# Mutating an antibody Fv against a PfkB domain protein

The target is a carbohydrate kinase PfkB domain-containing protein from Aureicoccus marinus: MGLDFIEKHIDAIDLVFLSGKEEMLADLQALSTSKHTLLVPTLGAQGSLAFYENKMYKQEALEVETIVDSTGCGDAFQAAFCLEWIGSKDIQNSLYAGALAAQKVLGYMGGVNTDF

The starting Fv, numbered sequentially along its heavy (H:) and light (L:) chains: VH: DVQLQESGPSLVKPSQTLSLTCSVTGDTRNIPYWSWIRKFPGNRLEYMGYVQNTGNAYYNPSLKSRISITRDTSKNQYYLDLNSVTTEDTATYYCANNNLDYWGQGTLVTVSA VL: DIVLTQSPATLSVTPGNSVSLSCRASQSVFLDIHWYQQKSHESPRLLIKYASQLESGIPSRFRGRGRGTRFRLSINSVETEDFGMYFCQQDFYRPSTFGGGTKLEIK

Modelled complex:
Amino acid sequence: MGLDFIEKHIDAIDLVFLSGKEEMLADLQALSTSKHTLLVPTLGAQGSLAFYENKMYKQEALEVETIVDSTGCGDAFQAAFCLEWIGSKDIQNSLYAGALAAQKVLGYMGGVNTDF
Amino acid sequence: DVQLQESGPSLVKPSQTLSLTCSVTGDTRNIPYWSWIRKFPGNRLEYMGYVQNTGNAYYNPSLKSRISITRDTSKNQYYLDLNSVTTEDTATYYCANNNLDYWGQGTLVTVSA
Amino acid sequence: DIVLTQSPATLSVTPGNSVSLSCRASQSVFLDIHWYQQKSHESPRLLIKYASQLESGIPSRFRGRGRGTRFRLSINSVETEDFGMYFCQQDFYRPSTFGGGTKLEIK
């Protein structure tokens, strides 16, 4: 399995974020059998998945009117996922939070940081 | 702990627009979008599309020229409009949440002259 | 679109016996198969998500398995409340599609 991934450790759980491909999903699910590993592959337009304790969770990509630039979508997804995870420990809600953050980045024109 | 209920006419004439309302009650936090599904005579189910709480929608390509799914978040209501119906649109119409684990009771719409 | 073929179309069983229902996809949908029960005059009821993940409140006599293109729903010791239609659904490729259903009826 060749991959670029980012690992975070939160409350004794290793969160692993990576750009996923369909052919790696079975391996990712098998790697999730540990109670301490939460694997979160993103699939671009197909959305995102999470694997934990051999279970799969899915979040479809949320619709945007116009895709301006995908730069920063992965970072926004990961940050929002982690914030929700810290608060709720709910995998499905964390996927949704990540998808919302990615949706906002995809629709943002010009890459300007004036809306903070 | 979400309840959904479809409402609208049970009979629509060919070439008219079929318009249905889904009324939602209960805890809708963390439900990102709402779906419409229909079941034809003969037990064939078709996923029609969804609308996000933001107003963005996805439509099954087989319906894209005829379908509109919209919402009014202040009323927790979600709307299906299907234009230019034919007798082949006769079906039971359901609304559901994104995970399809909460469904309305369904409403039979007959398209007949 | 992904075609899901369910077999058999009708399955007759005496309560207490076990059954297995088949769902075959026209191409791999990985684990993204969900199973629903629909009794007469009721809405569909989600039983199993992602091939094998039993929904809360669903009796443990229901079990799903499979991956890729071939999936099965098993019911151990069928009870009278289990009779009705069973549908599989894939949600891996858009548009999401459903199988044609299996009618489970009393023998």

All structures and mutation effects here are inferred from computer predictions, not measured.

1. L:D91S changes an aspartate in CDR-L3 that hydrogen bonds through its backbone to target K58 and sits near the like charge of target E60 (unprefixed residues are always the target's). The mutation is predicted to be neutral, so the starting design remains the reference. Serine barely reaches either residue. Any relief from repulsion may be offset elsewhere, as L:R94 loses its salt bridge to E60.

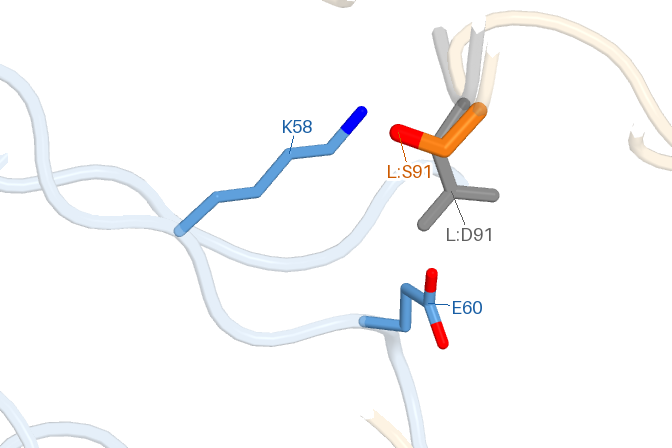
L:D91S beside K58 and E60, with the old side chain in gray, the new one in orange and target residues in blue. Here and below, any dashes link polar atoms that lie close in one sampled model; some don't hold up in repeat predictions, and the text doesn't count them.

2. H:Q52E and H:Y58N both fall in CDR-H2. The glutamine packs on L62 and E63 and hydrogen bonds to the E63 backbone, while the tyrosine rests against E63. Predicted affinity hardly moves, and the reference stays. H:E52 keeps the old contacts and adds a hydrogen bond to Q103, and H:N58 forms one with E63. Placing an acid beside E63 may cancel those gains.

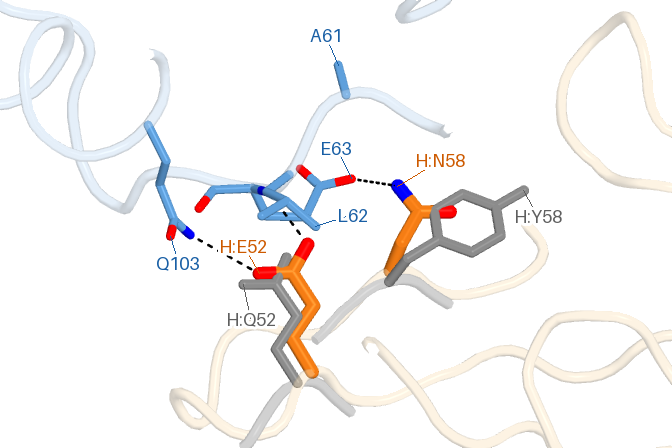
H:Q52E and H:Y58N with A61, L62, E63 and Q103.

3. L:F30T and L:Y50E replace aromatic residues in CDR-L1 and CDR-L2. L:F30 lies on a hydrophobic patch of L25, A26, F51 and M56, while L:Y50 covers the strand from M56 to K58 and hydrogen bonds to the K58 backbone. The pair is expected to hurt badly and is dropped. No reliable pose emerges. Lost ring packing is a plausible cause, though the two effects cannot be separated here.

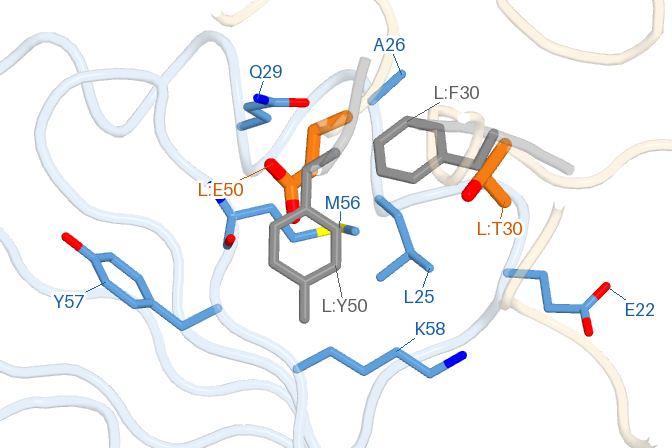
L:F30T and L:Y50E with target residues including L25, A26, M56, Y57 and K58.

4. L:Q53E comes with L:F92Y. In CDR-L2, the glutamine touches K55 and M56 and hydrogen bonds to the M56 backbone. In CDR-L3, the phenylalanine packs on E22 and makes a backbone hydrogen bond to Q46. The predicted effect is strongly negative, and the reference is unchanged. The complex can no longer be placed with confidence. Glutamate lacks the amide hydrogen bond donor and tyrosine adds a hydroxyl that needs a partner, so either could be responsible.

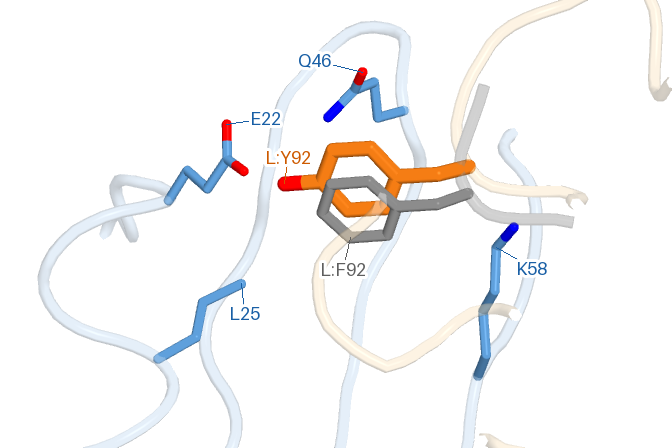
L:F92Y with E22, L25, Q46 and K58.

5. H:N30S shortens a CDR-H1 residue that rests on N93. Predicted affinity is about the same, and the mutation is not kept. Serine only grazes N93. Elsewhere, hydrogen bonds to E63 give way while new contacts form with Q103, L43 and Q46, which may amount to an even trade.

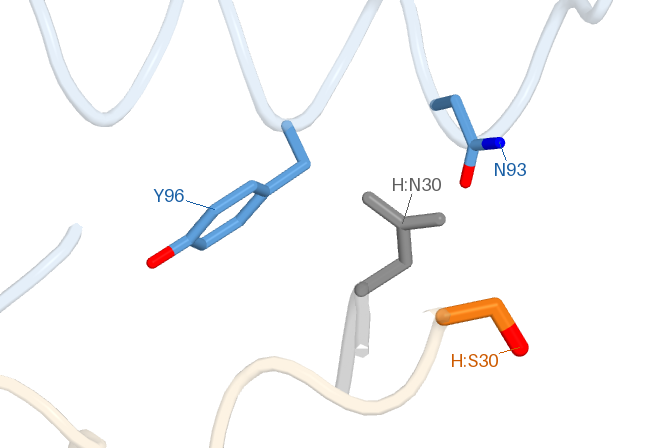
H:N30S near N93 and Y96.

6. L:F30V swaps the ring lying on L25, A26, F51 and M56 for a small branched side chain. It is predicted to be severely deleterious and is set aside. Again there is no trustworthy pose, this time from one change. Valine is hydrophobic but probably too short to cover the patch. Shrinking this residue could also be enough to explain mutant 3.

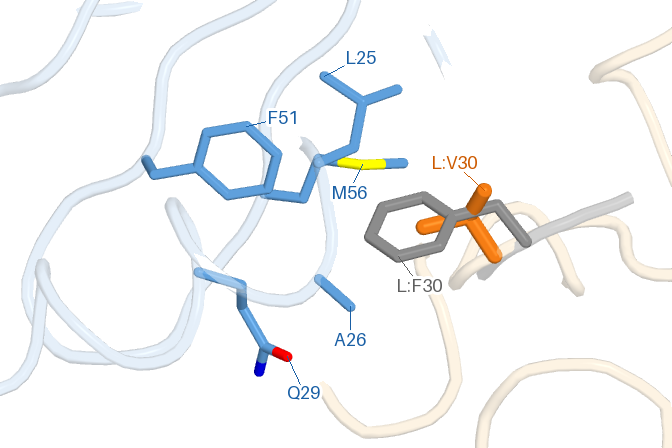
L:F30V with L25, A26, Q29, F51 and M56.

7. H:P32W alters a CDR-H1 proline that packs on Y96, and H:N99Q lengthens a CDR-H3 residue with no steady target contact. Together they are expected to help, and this mutant becomes the reference. The tryptophan spans N93 and Y96, and the longer amide reaches Q92 with a hydrogen bond. Neighbouring H:Y33 now engages Q59, L62 and Y96, although CDR-H2 loses some contact with E63. Broader coverage of the Q92 to Y96 helix may be the benefit, but neither mutation can be credited alone.

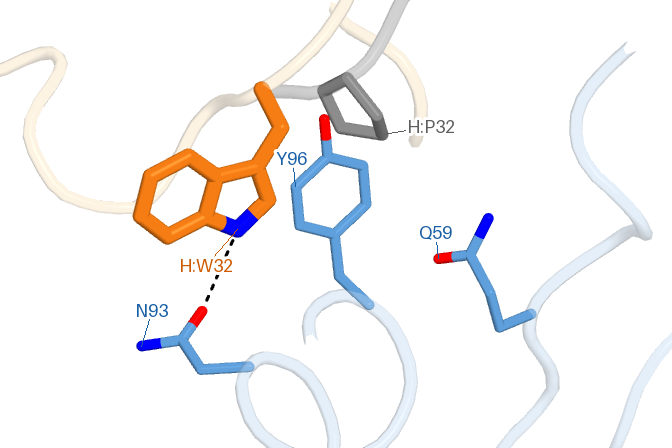
H:P32W with Q59, N93 and Y96.

8. H:Y33I replaces that neighbouring tyrosine, which hydrogen bonds to Q59 and E60 and packs on E60, L62 and Y96. Predicted affinity is lower, so the tyrosine stays. Isoleucine touches only E60, and H:W32 slips off N93. This partly polar, partly hydrophobic site seems to suit a side chain with both a broad ring and a hydroxyl.

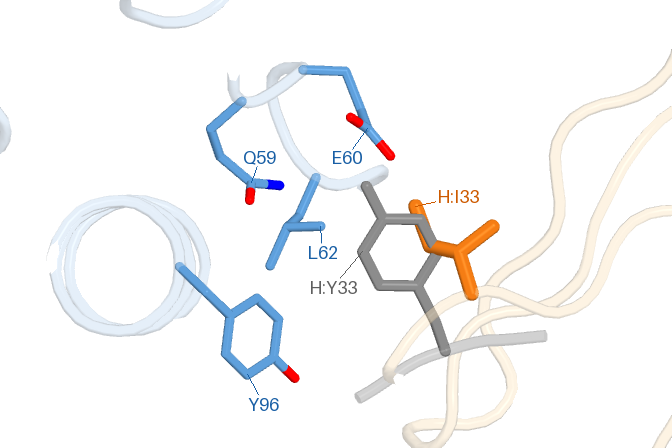
H:Y33I with Q59, E60, L62 and Y96.

9. L:F92W enlarges a CDR-L3 ring that, in the current reference, packs only against Q46. The predicted effect is positive, and the mutation is carried forward. Tryptophan contacts E22, L25, Q46, L49 and K58, with a backbone hydrogen bond to Q46. The larger indole probably fills space between the target's helix and strands that phenylalanine leaves open.

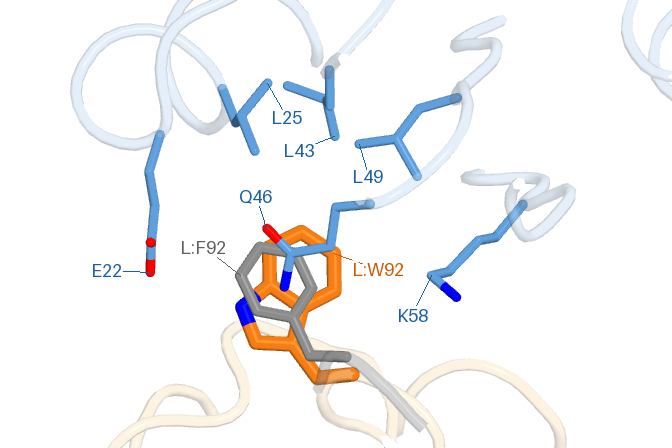
L:F92W among E22, L25, L43, Q46, L49 and K58.

10. H:W32N puts a small amide in place of the tryptophan lying across N93 and Y96. This is predicted to be beneficial, giving a new reference that also retains H:Q99 and L:W92. Asparagine packs only on Y96, so the contacts do not explain the gain. Evidently the prediction does not depend on a bulky ring here.

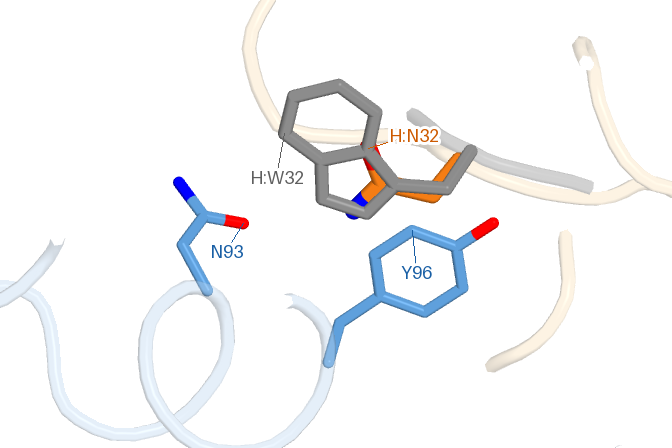
H:W32N beside N93 and Y96.

11. H:Y58R and L:R94I in effect move an arginine from one chain to the other. H:Y58 packs on E63, while L:R94 in CDR-L3 forms salt bridges with E60 and E63 and hydrogen bonds to the A61 backbone. The exchange is expected to hurt and is not adopted. H:R58 takes over those polar contacts, but L:I94 finds no steady partner and H:Y33 loses E60 and L62. Supplying the charge from a new direction may disturb the surrounding packing.

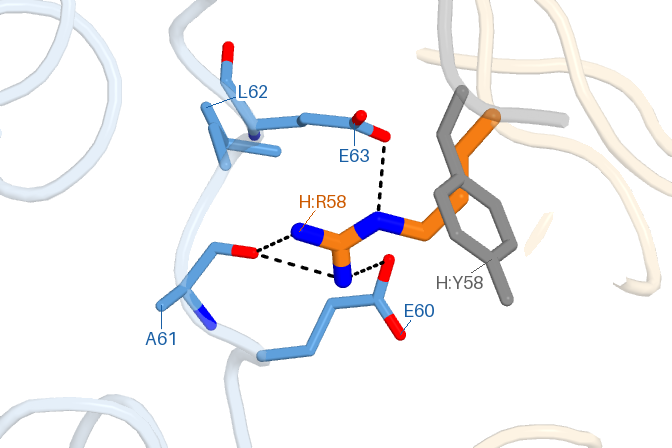
H:Y58R along E60, A61, L62 and E63.

12. L:D91E extends the aspartate near E60, which now has a salt bridge to K58 as well as its backbone hydrogen bond. Predicted affinity is essentially unchanged, and the reference stands. Glutamate keeps the backbone bond, while both the salt bridge and the close approach to E60 disappear. Attraction and repulsion may roughly balance here, which would also fit the earlier serine result.

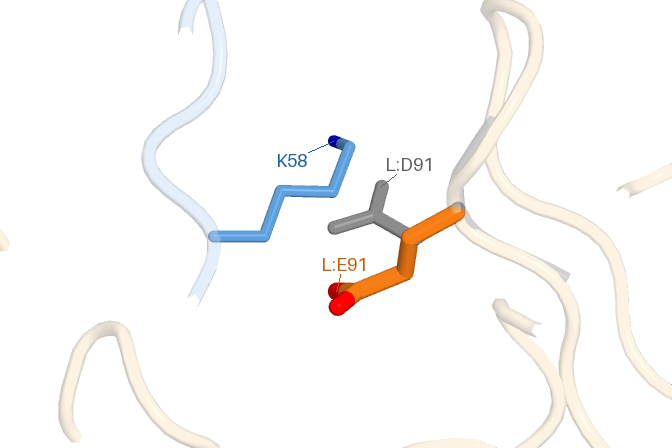
L:D91E next to K58.

13. H:T54G trims a CDR-H2 threonine that just brushes L100, and L:L31S trims a CDR-L1 leucine that packs on M56. Predicted affinity falls sharply, and both are discarded. Glycine makes no steady contact, serine scarcely reaches M56, and heavy chain contacts with E63, Y96 and Q92 are lost. Uncovering the methionine could be costly, but so could loosening CDR-H2 with a glycine.

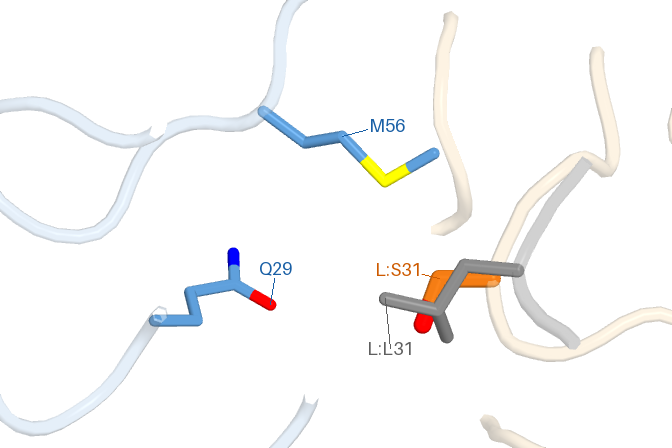
L:L31S with Q29 and M56.

14. H:N32H changes the asparagine resting on Y96, while L:D91S removes the acid paired with K58. The combination is predicted to be neutral and does not replace the reference. Histidine stays on Y96 and adds a hydrogen bond to N93, and serine keeps the backbone bond to K58. Both positions appear tolerant, although opposing effects could be hidden in the pair.

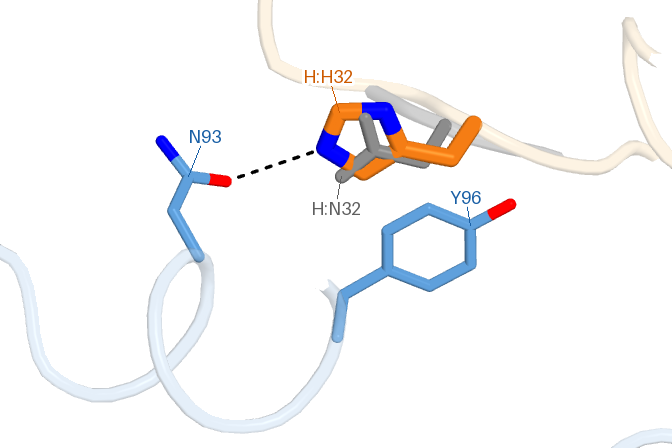
H:N32H beside N93 and Y96.

15. H:Y50K replaces a CDR-H2 tyrosine that hydrogen bonds to the E63 backbone, and L:W92Y replaces the indole set among E22, L25, Q46, L49 and K58. The predicted effect is large and negative, so the reference holds. Lysine forms a salt bridge with E60, but H:Y33 loses its hold on that residue. L:Y92 only skims E22, Q46 and K58 and leaves both leucines. That lost packing is a likely contributor, though tyrosine here is paired with another mutation, as in mutant 4.

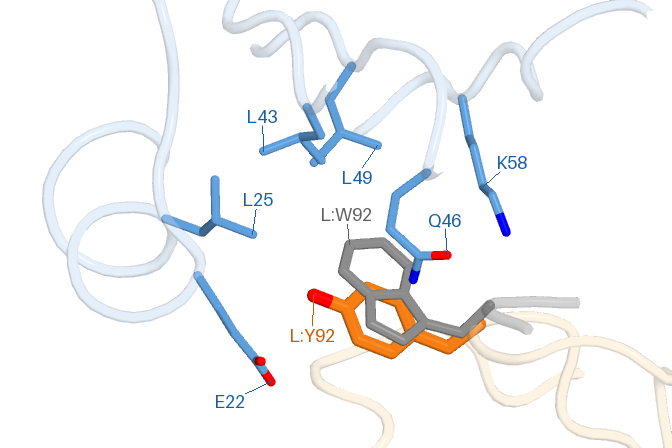
L:W92Y among E22, L25, L43, Q46, L49 and K58.

16. L:F30L puts leucine in place of the ring that now packs on L25 and M56. It is expected to hurt, and phenylalanine is retained. The leucine contacts E22 instead of the hydrophobic patch, while L:S28 loses its hydrogen bond to E22 and L:W92 comes off L25. As with valine, a smaller aliphatic side chain seems unable to stand in for the ring.

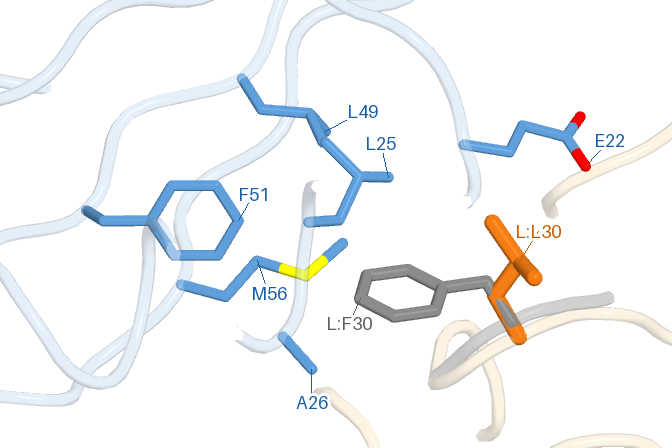
L:F30L with E22, L25, A26, L49, F51 and M56.

17. H:Q52Y is combined with L:Y93H. The glutamine packs on L62 and hydrogen bonds to Y96 and Q103, and the CDR-L3 tyrosine rests on Q46. This mutant has much lower predicted affinity and is left behind. H:Y52 packs on L62 and Y96 without the hydrogen bonds, L:H93 has no steady contact, and H:Y33 loses Q59, L62 and Y96. The new ring may crowd H:Y33 out, though the light chain change could also contribute.

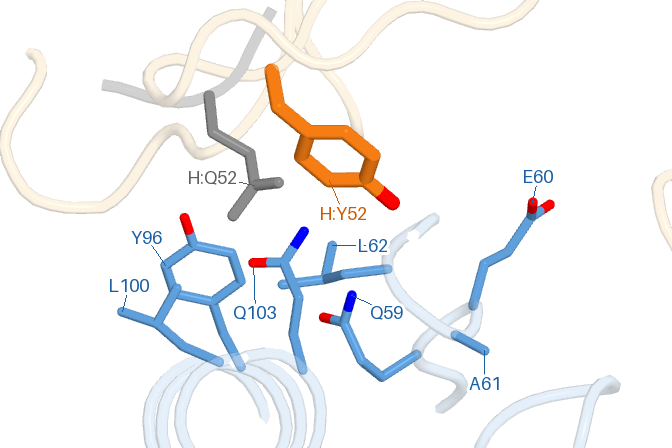
H:Q52Y with target residues including L62, Y96, L100 and Q103.

18. H:Y33R puts a positive charge in place of the tyrosine contacting Q59, E60, L62 and Y96. It is predicted to be deleterious, and the reference is kept. Arginine forms a salt bridge with E60 but, like isoleucine, gives up the other partners. H:Q52 also trades its bonds to Y96 and Q103 for one to the E63 backbone. A charge pair apparently cannot make up for the tyrosine's mix of packing and hydrogen bonding.

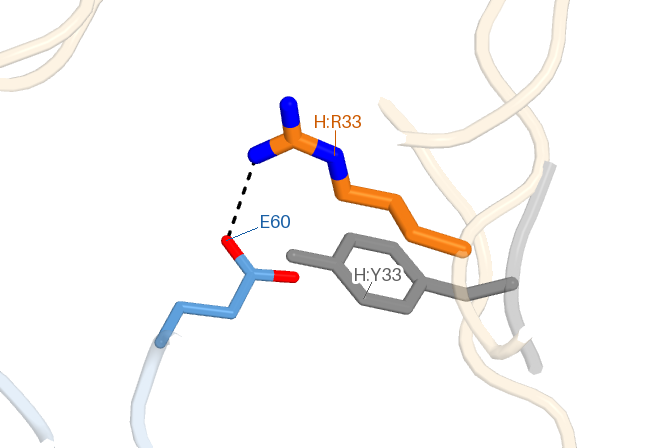
H:Y33R near E60, with the old binder overlaid on the new pose.

The best design overall is mutant 10, which differs from the start by H:P32N, H:N99Q and L:F92W. Its modelled interface is confident, and its predicted affinity is far higher than that of the starting Fv.

Its sequence is: VH: DVQLQESGPSLVKPSQTLSLTCSVTGDTRNINYWSWIRKFPGNRLEYMGYVQNTGNAYYNPSLKSRISITRDTSKNQYYLDLNSVTTEDTATYYCANNQLDYWGQGTLVTVSA VL: DIVLTQSPATLSVTPGNSVSLSCRASQSVFLDIHWYQQKSHESPRLLIKYASQLESGIPSRFRGRGRGTRFRLSINSVETEDFGMYFCQQDWYRPSTFGGGTKLEIK

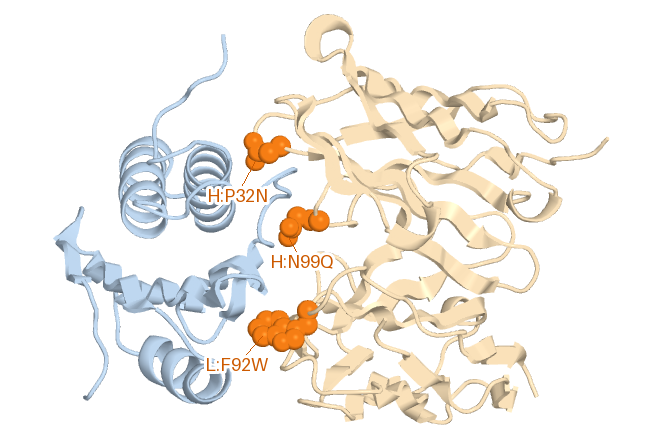
The final complex, with the target in pale blue, the binder in pale orange and side chains that differ from the start as orange spheres.

Against this target, the predictions favor aromatic side chains at three positions: phenylalanine at L:30 over L25 and M56, tryptophan at L:92 reaching L25 and L49, and tyrosine at H:33 linking Q59 and E60 with L62 and Y96. Smaller aliphatic residues at L:30 are disfavored, as are isoleucine and arginine at H:33.

Around these rings, the favored design covers the K55 to K58 strand with L:L31, L:Y50 and L:Q53, and places amides at H:32, H:52 and H:99 against the helix running from Q92 to Q103. L:D32 pairs with K58, and L:R94 with E60 and E63. Support for most of these is less direct, since they are changed only in pairs or, for L:D32, not at all. H:30, H:32 and L:91 appear to leave room for variation, with asparagine preferred to tryptophan at H:32.

The predictions argue against trading rings for salt bridges. Every mutant that brings a new lysine or arginine to E60 loosens the contacts made from H:33 and has lower predicted affinity, so preserving the aromatic packing comes first.